Designing a minibinder against a Candidatus Manganitrophaceae peroxiredoxin

The starting design was a helical minibinder of 65 residues, modelled against a peroxiredoxin from Candidatus Manganitrophaceae. All structures and outcomes described here were computed, and none was measured in the laboratory.

Target sequence: MKKMAIIVTRGTHNNFVTVFTMVMAAAVCEMSVRIFFRDEAVYKLSRKKISELNLSEVYRGVENELKKNYEATGMVDLQKVIQDVKSQGDVKLYTCTSSMALAGLTQEALIPEIDEPRGLTSFLLEEMDDADMILSF

Starting binder sequence: GRPLSAEEIFEQELEQIERHPDGLKEFARILYAHFAEMREPFAGDPRLVALIQRIIRLLERIIAR

Here is the predicted structure of the unmutated complex.
């Protein structure tokens, strides 16, 4: 079975939409997916931040239009999207321990859909080394 | 368990890299970029900076092989 490994660095809502659109496609194709969130992406996964519509600067002035599009495609509630992809396929979500330390975040502060905090070295050795596709967002 | 301290986290990263230099050869540049970015955020803690610098030097040796 094919395996996709993803590193997510950017913590904007629109970046997560891009990531989880890719994950949905992978799950439909029966791929296993392993995702490592680092840097600002870990902030976005906190319980406090996951529901914020924080968009890349290029979308300044068109936030309402983009929100309407997300409403039409089910991409406003990212936590629900994550729940759905995990129920559809073999999807595991990991958060970078060094990024969490920098942010002062414990696993309790993160959404419950996160499977495990992990080091980047562990992710590379155990998940990327045998992956068929490696993507970075 | 209990949450690891930042020092324990970077020590574990260093140990894994020390144990797997050949298995990490293809990924050493990714690890280098990652840990190089961590220097500034932790600059206020000399022990963490020293650990990060040890990780970086080890990765430089792996890259050079």
């Amino acid at each position: 079975m094919k395996k996709m490994a993803i590193i997510v660095t950017r913590g904007t809502h629109n970046n997560f939409v891009t990531v989880f659109t890719m994950v949905m496609a992978a799950a439909v194709c029966e791929m296993s997916v392993r995702i490592f969130f680092r840097d600002e992406a870990v902030y976005k996964l906190s319980r406090k931040k996951i529901s914020e519509l924080n968009l890349s600067e290029v979308y300044r002035g068109v936030e309402n239009e983009l929100k309407k599009n997300y409403e039409a495609t089910g991409m406003v509630d990212l936590q629900k999207v994550i729940q759905d992809v995990k129920s559809q396929g073999d999807v595991k979500l990991y958060t970078c321990t060094s990024s969490m330390a920098l942010a002062g975040l414990t696993q309790e502060a993160l959404i419950p859909e996160i499977d495990e905090p992990r080091g980047l070295t562990s992710f590379l050795l155990e998940e990327m080394d045998d992956a068929d596709m490696i993507l970075s967002f | 368990g209990r949450p690891l301290s930042a020092e324990e986290i970077f020590e574990q990263e260093l140990e894994q890299i020390e144990r797997h230099p050949d298995g990490l050869k293809e990924f050493a540049r990714i690890l280098y970029a990652h840990f190089a970015e961590m220097r500034e955020p932790f600059a206020g803690d000399p022990r963490l900076v020293a650990l990060i610098q040890r990780i970086i030097r080890l990765l430089e040796r792996i890259i050079a092989r």

The binder lay across two helical stretches of the target, T97 to L102 and L120 to M128. From its first helix, I9 and F10 rested near target S98, E13 hydrogen-bonded to target L120 and T121, and Q16 and I17 lay against T121. Binder H20, L24, F27 and L31 covered the nonpolar side chains of the L120 to M128 stretch. In the binder's third helix, H34 and E37 engaged target R38, while P41 and F42 met target L102. Each variant was compared with the reference, meaning the best design up to that point. All substitutions were in the binder.

1. I9A was predicted to weaken binding greatly. The isoleucine had rested against target T97 and S98, and with alanine there the binder could not be placed reliably. A methyl group was probably too short to support this part of the first helix.

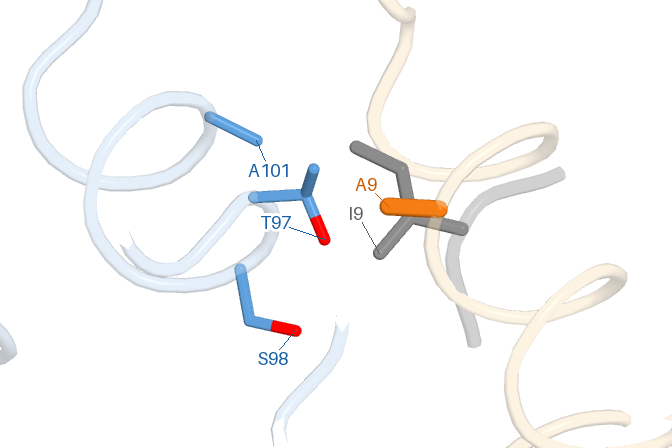
I9A beside target T97, S98 and A101, with the old side chain gray, the new one orange and target residues blue. Throughout, dashed lines are the polar contacts of just the one model drawn; only those that persist from model to model count as bonds in the text.

2. I17V with F42M was expected to reduce affinity sharply. I17 had leaned on target T121, and F42, in the third helix, had covered target A101 and L102. The variant had no dependable binding mode. Either the shorter valine or the loss of the rigid ring could have loosened the fit.

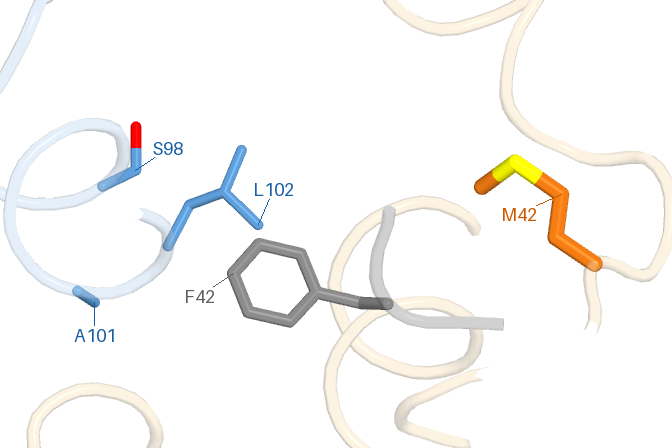
F42M near target S98, A101 and L102, with the variant laid onto the earlier design's pose.

3. P3D left predicted binding about the same, and the reference stood. The proline, in the opening loop, had made no consistent contact. Aspartate reached target T106 and hydrogen-bonded to the backbone of Q107, but such peripheral contacts apparently added little.

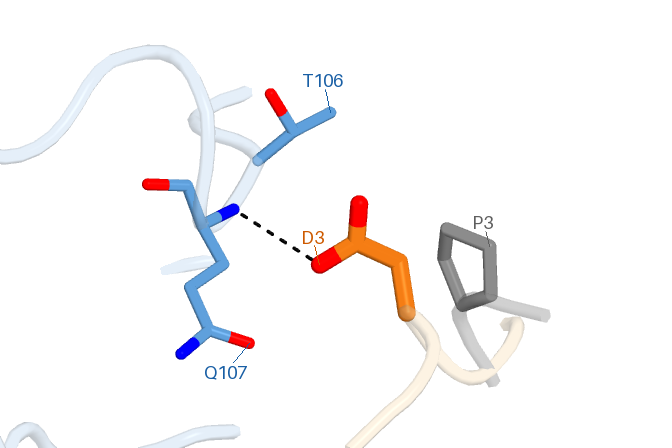
P3D with target T106 and Q107.

4. E13Q with L31T was predicted to diminish binding severely. E13 had lain over target G119, bonding to the backbone of L120 and T121 and to the T121 side chain. L31, in the third helix, had touched target L120, T121 and L124. Removing a charge and making a nonpolar position polar left the binder's placement uncertain, and the blame could not be divided.

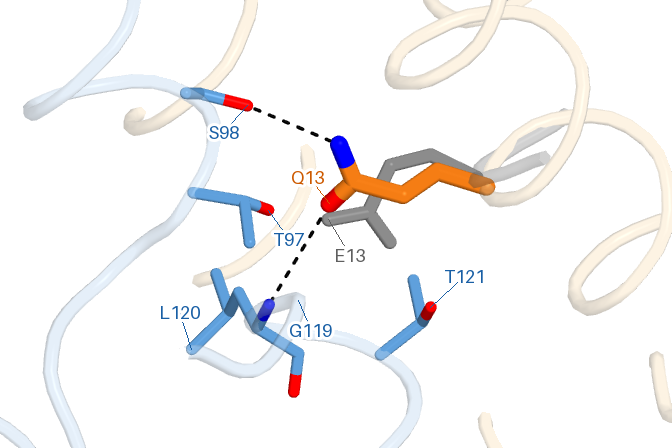
E13Q among target T97, S98, G119, L120 and T121.

5. A large drop in affinity was expected from E37F. The glutamate had formed a salt bridge with target R38, although it also sat near the like charge of target D39. With phenylalanine, no convincing complex emerged. The salt bridge probably outweighed the repulsion, or a bulky ring did not suit this charged patch.

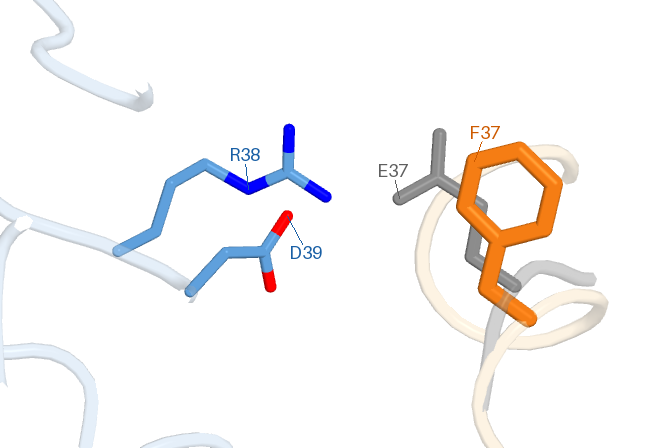
E37F beside target R38 and D39.

6. L31A was predicted to strengthen binding greatly, and this variant became the reference. Where leucine had pressed on target L120, T121 and L124, alanine only grazed L120 and L124. However, binder L24 now reached target L124, and binder F27 reached target I134. The leucine may have been propping the surfaces apart, so that trimming it let its neighbors settle closer.

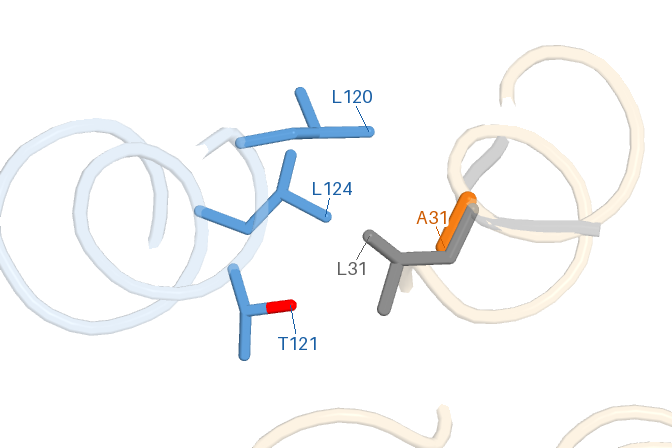
L31A facing target L120, T121 and L124.

7. P41A was expected to enhance affinity and was carried forward with L31A. Both proline and alanine touched target L102, so the contacts did not explain the gain. Alanine restores a backbone NH and may simply have suited the third helix better.

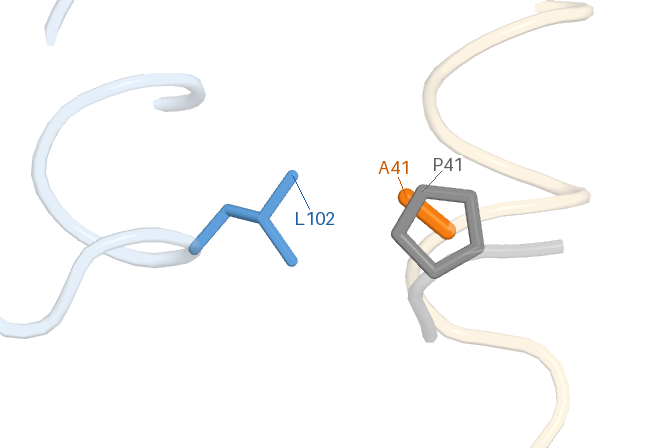
P41A against target L102.

8. E13Q alone was predicted to weaken binding. Glutamine kept the hydrogen bond to the target's L120 backbone and added one to S98, but no longer bonded to T121. Binder Q16 and F35 gained contacts with target T121, whereas L24 lost that contact and I9 and H34 lost theirs with target S98. A carboxylate accepts hydrogen bonds through both oxygens, which likely made glutamate the better partner for the backbone NH groups at the start of this target helix.

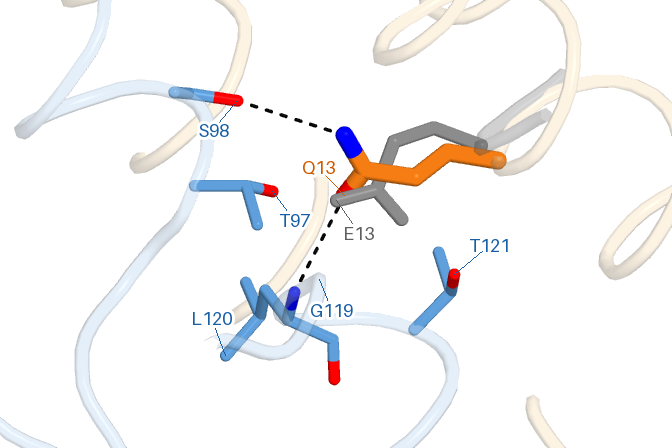
E13Q with target T97, S98, G119, L120 and T121.

9. Combining I9V and G23R made no appreciable difference to predicted binding, and neither was kept from this variant. Valine preserved the contacts with target T97 and S98. In the second helix, glycine had only brushed target L125 and D129, while arginine lay along L125, hydrogen-bonded to its backbone and formed a salt bridge with D129. Both substitutions may have been neutral, or a gain from one may have offset a loss from the other.

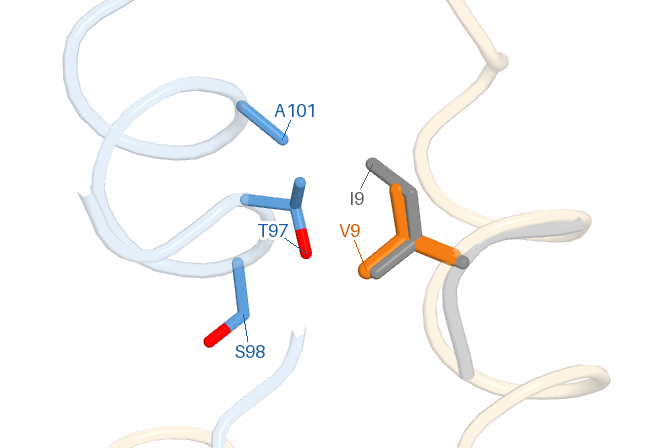
I9V near target T97, S98 and A101.

10. L24Y with F35L was predicted to diminish binding drastically. L24 had nestled against target T121, L124 and L125, and F35, in the third helix, had lightly touched target L120 and T121. The binder adopted a different pose, with Y24 against target V28 and E30 and L35 against target T21. Tyrosine may have been too large for the original site, or losing F35 may have disturbed the binder's own packing.

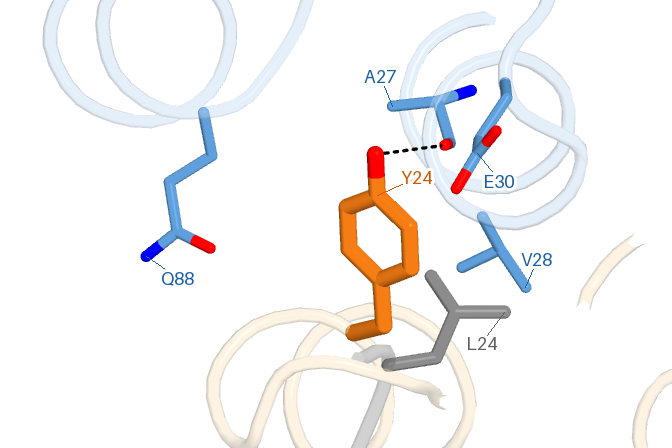
L24Y near target A27, V28, E30 and Q88, with the old binder laid onto the new pose.

11. F10R was expected to reduce affinity heavily. The phenylalanine, in the first helix, had rested on target S98, and the arginine variant had no well-defined position on the target. A flexible, charged side chain presumably could not replace the ring, which may also have helped hold the binder's helices together.

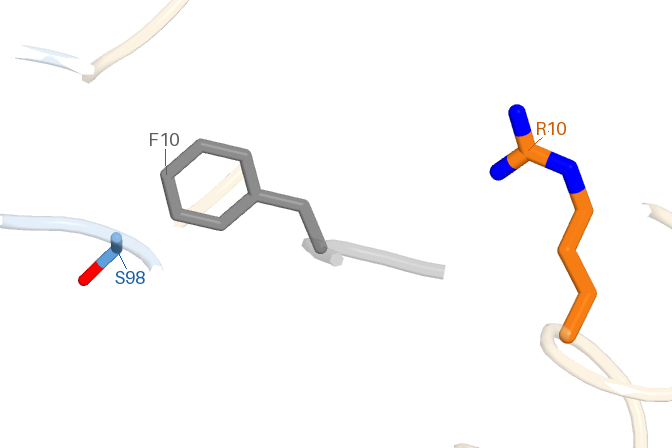
F10R beside target S98, with the variant laid onto the earlier design's pose.

12. G23R with M38K was predicted to boost binding, and both entered the reference. R23 again engaged target L125 and D129, which glycine had scarcely reached. In the third helix, K38 kept methionine's contact with target S98 while adding a salt bridge to D39 and a hydrogen bond to S99. Binder Q16 lost a hydrogen bond to the target's S122 backbone, and H34 lost one to S98. Each new positive charge faced a target aspartate that also had a binder glutamate nearby, so better charge balance was a plausible cause. Neither substitution was tested alone, and the credit belonged to the pair.

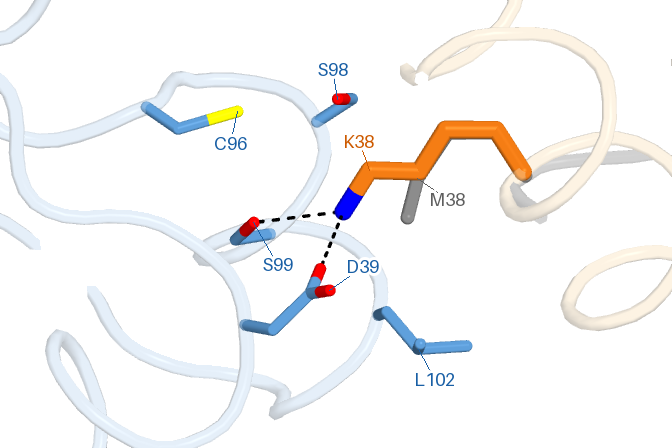
M38K among target D39, C96, S98, S99 and L102.

13. With Q16L, predicted affinity was essentially unchanged, and glutamine stayed. Leucine lay against target T121 and S122 just as glutamine had, suggesting that this first-helix position did not need a polar tip.

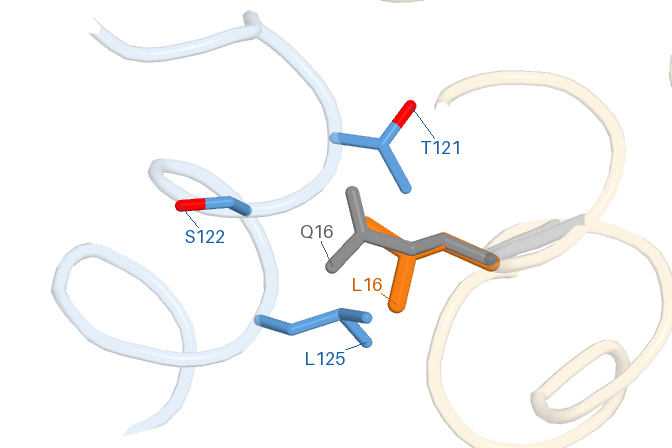
Q16L near target T121, S122 and L125.

14. I9A with A31Q was predicted to weaken binding. A9 still touched target T97 but lost S98. Q31 hydrogen-bonded to target T121 and leaned on L124, making more contact than alanine had, yet binder F27 no longer reached target I134. That loss fitted the idea that a longer residue at position 31 held F27 away, although either substitution could have caused the decline.

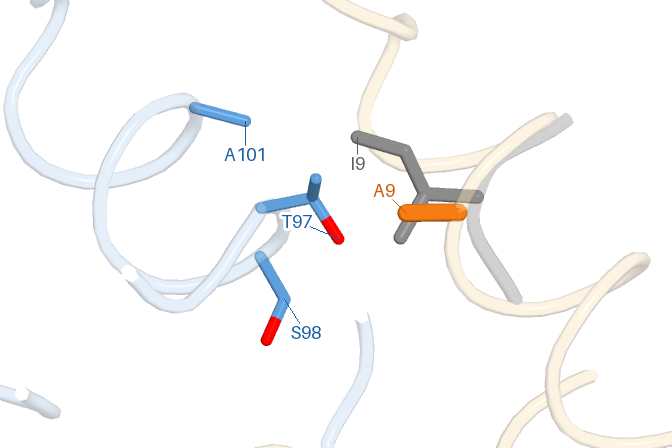
I9A with target T97, S98 and A101.

15. On its own, I9A was expected to reduce the reference's affinity. Alanine made only faint contact with target T97 and S98, and new hydrogen bonds from binder Q16 to the target's S122 backbone and from K38 to target S98 did not compensate. The penalty was milder than in variant 1, perhaps because the rest of the interface was now firmer. I9A could therefore have accounted for variant 14, leaving the effect of A31Q unresolved.

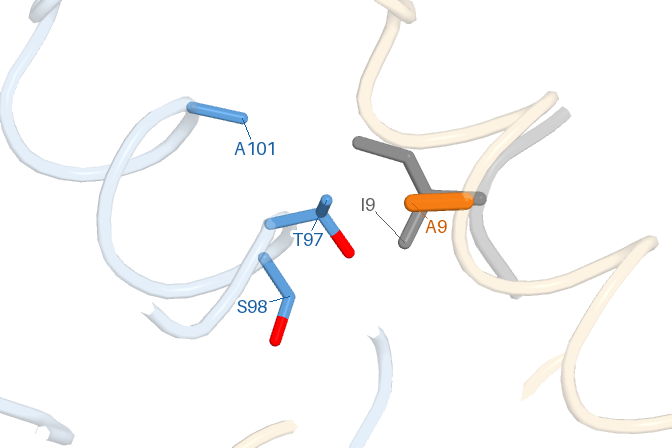
I9A facing target T97, S98 and A101.

16. P3D, applied to the current reference, left predicted binding much as it was and was not adopted. Proline had no lasting contact, and aspartate merely skimmed target T106, again suggesting that this loop contributed little.

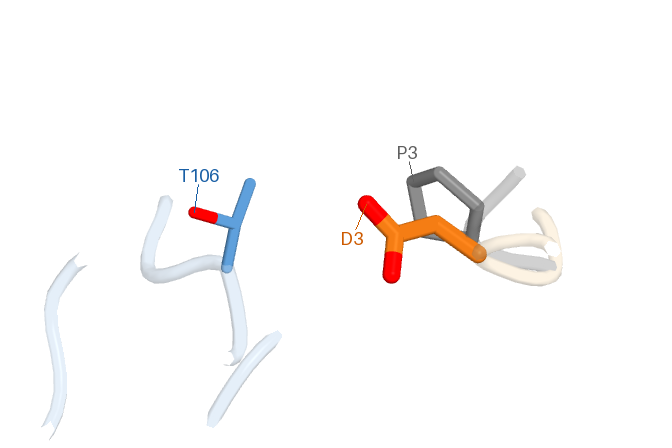
P3D beside target T106.

The best design overall was variant 12, carrying G23R, L31A, M38K and P41A. It was predicted to bind far more strongly than the starting design, with a confidently modelled interface.

Final binder sequence: GRPLSAEEIFEQELEQIERHPDRLKEFARIAYAHFAEKREAFAGDPRLVALIQRIIRLLERIIAR

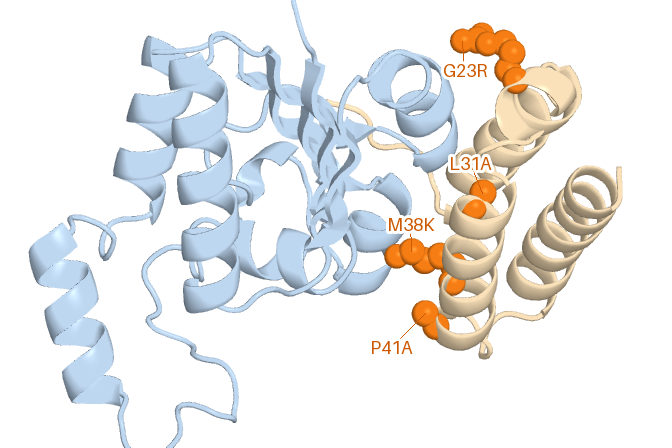
The whole final complex, with the target pale blue, the binder pale orange and the side chains that differ from the start as orange spheres.

The predictions favored a first helix anchored by a branched nonpolar residue at position 9 and phenylalanine at 10, both near target S98, with glutamate at 13 bonding to target L120 and T121. Against the target's L120 to M128 helix, they favored alanine over leucine at 31, apparently giving binder L24 and F27 room to fit closely. Alanine was also preferred to proline at 41, beside target L102. Around this center they favored complementary charges: binder E37 against target R38 and, as a pair, binder R23 and K38 against target D129 and D39.

Positions 3 and 16 tolerated the substitutions tried. The predictions argued against alanine at 9, arginine at 10, glutamine at 13 and phenylalanine at 37. They also supported keeping I17, L24, F35 and F42, though these were changed only in pairs and their individual importance remained uncertain.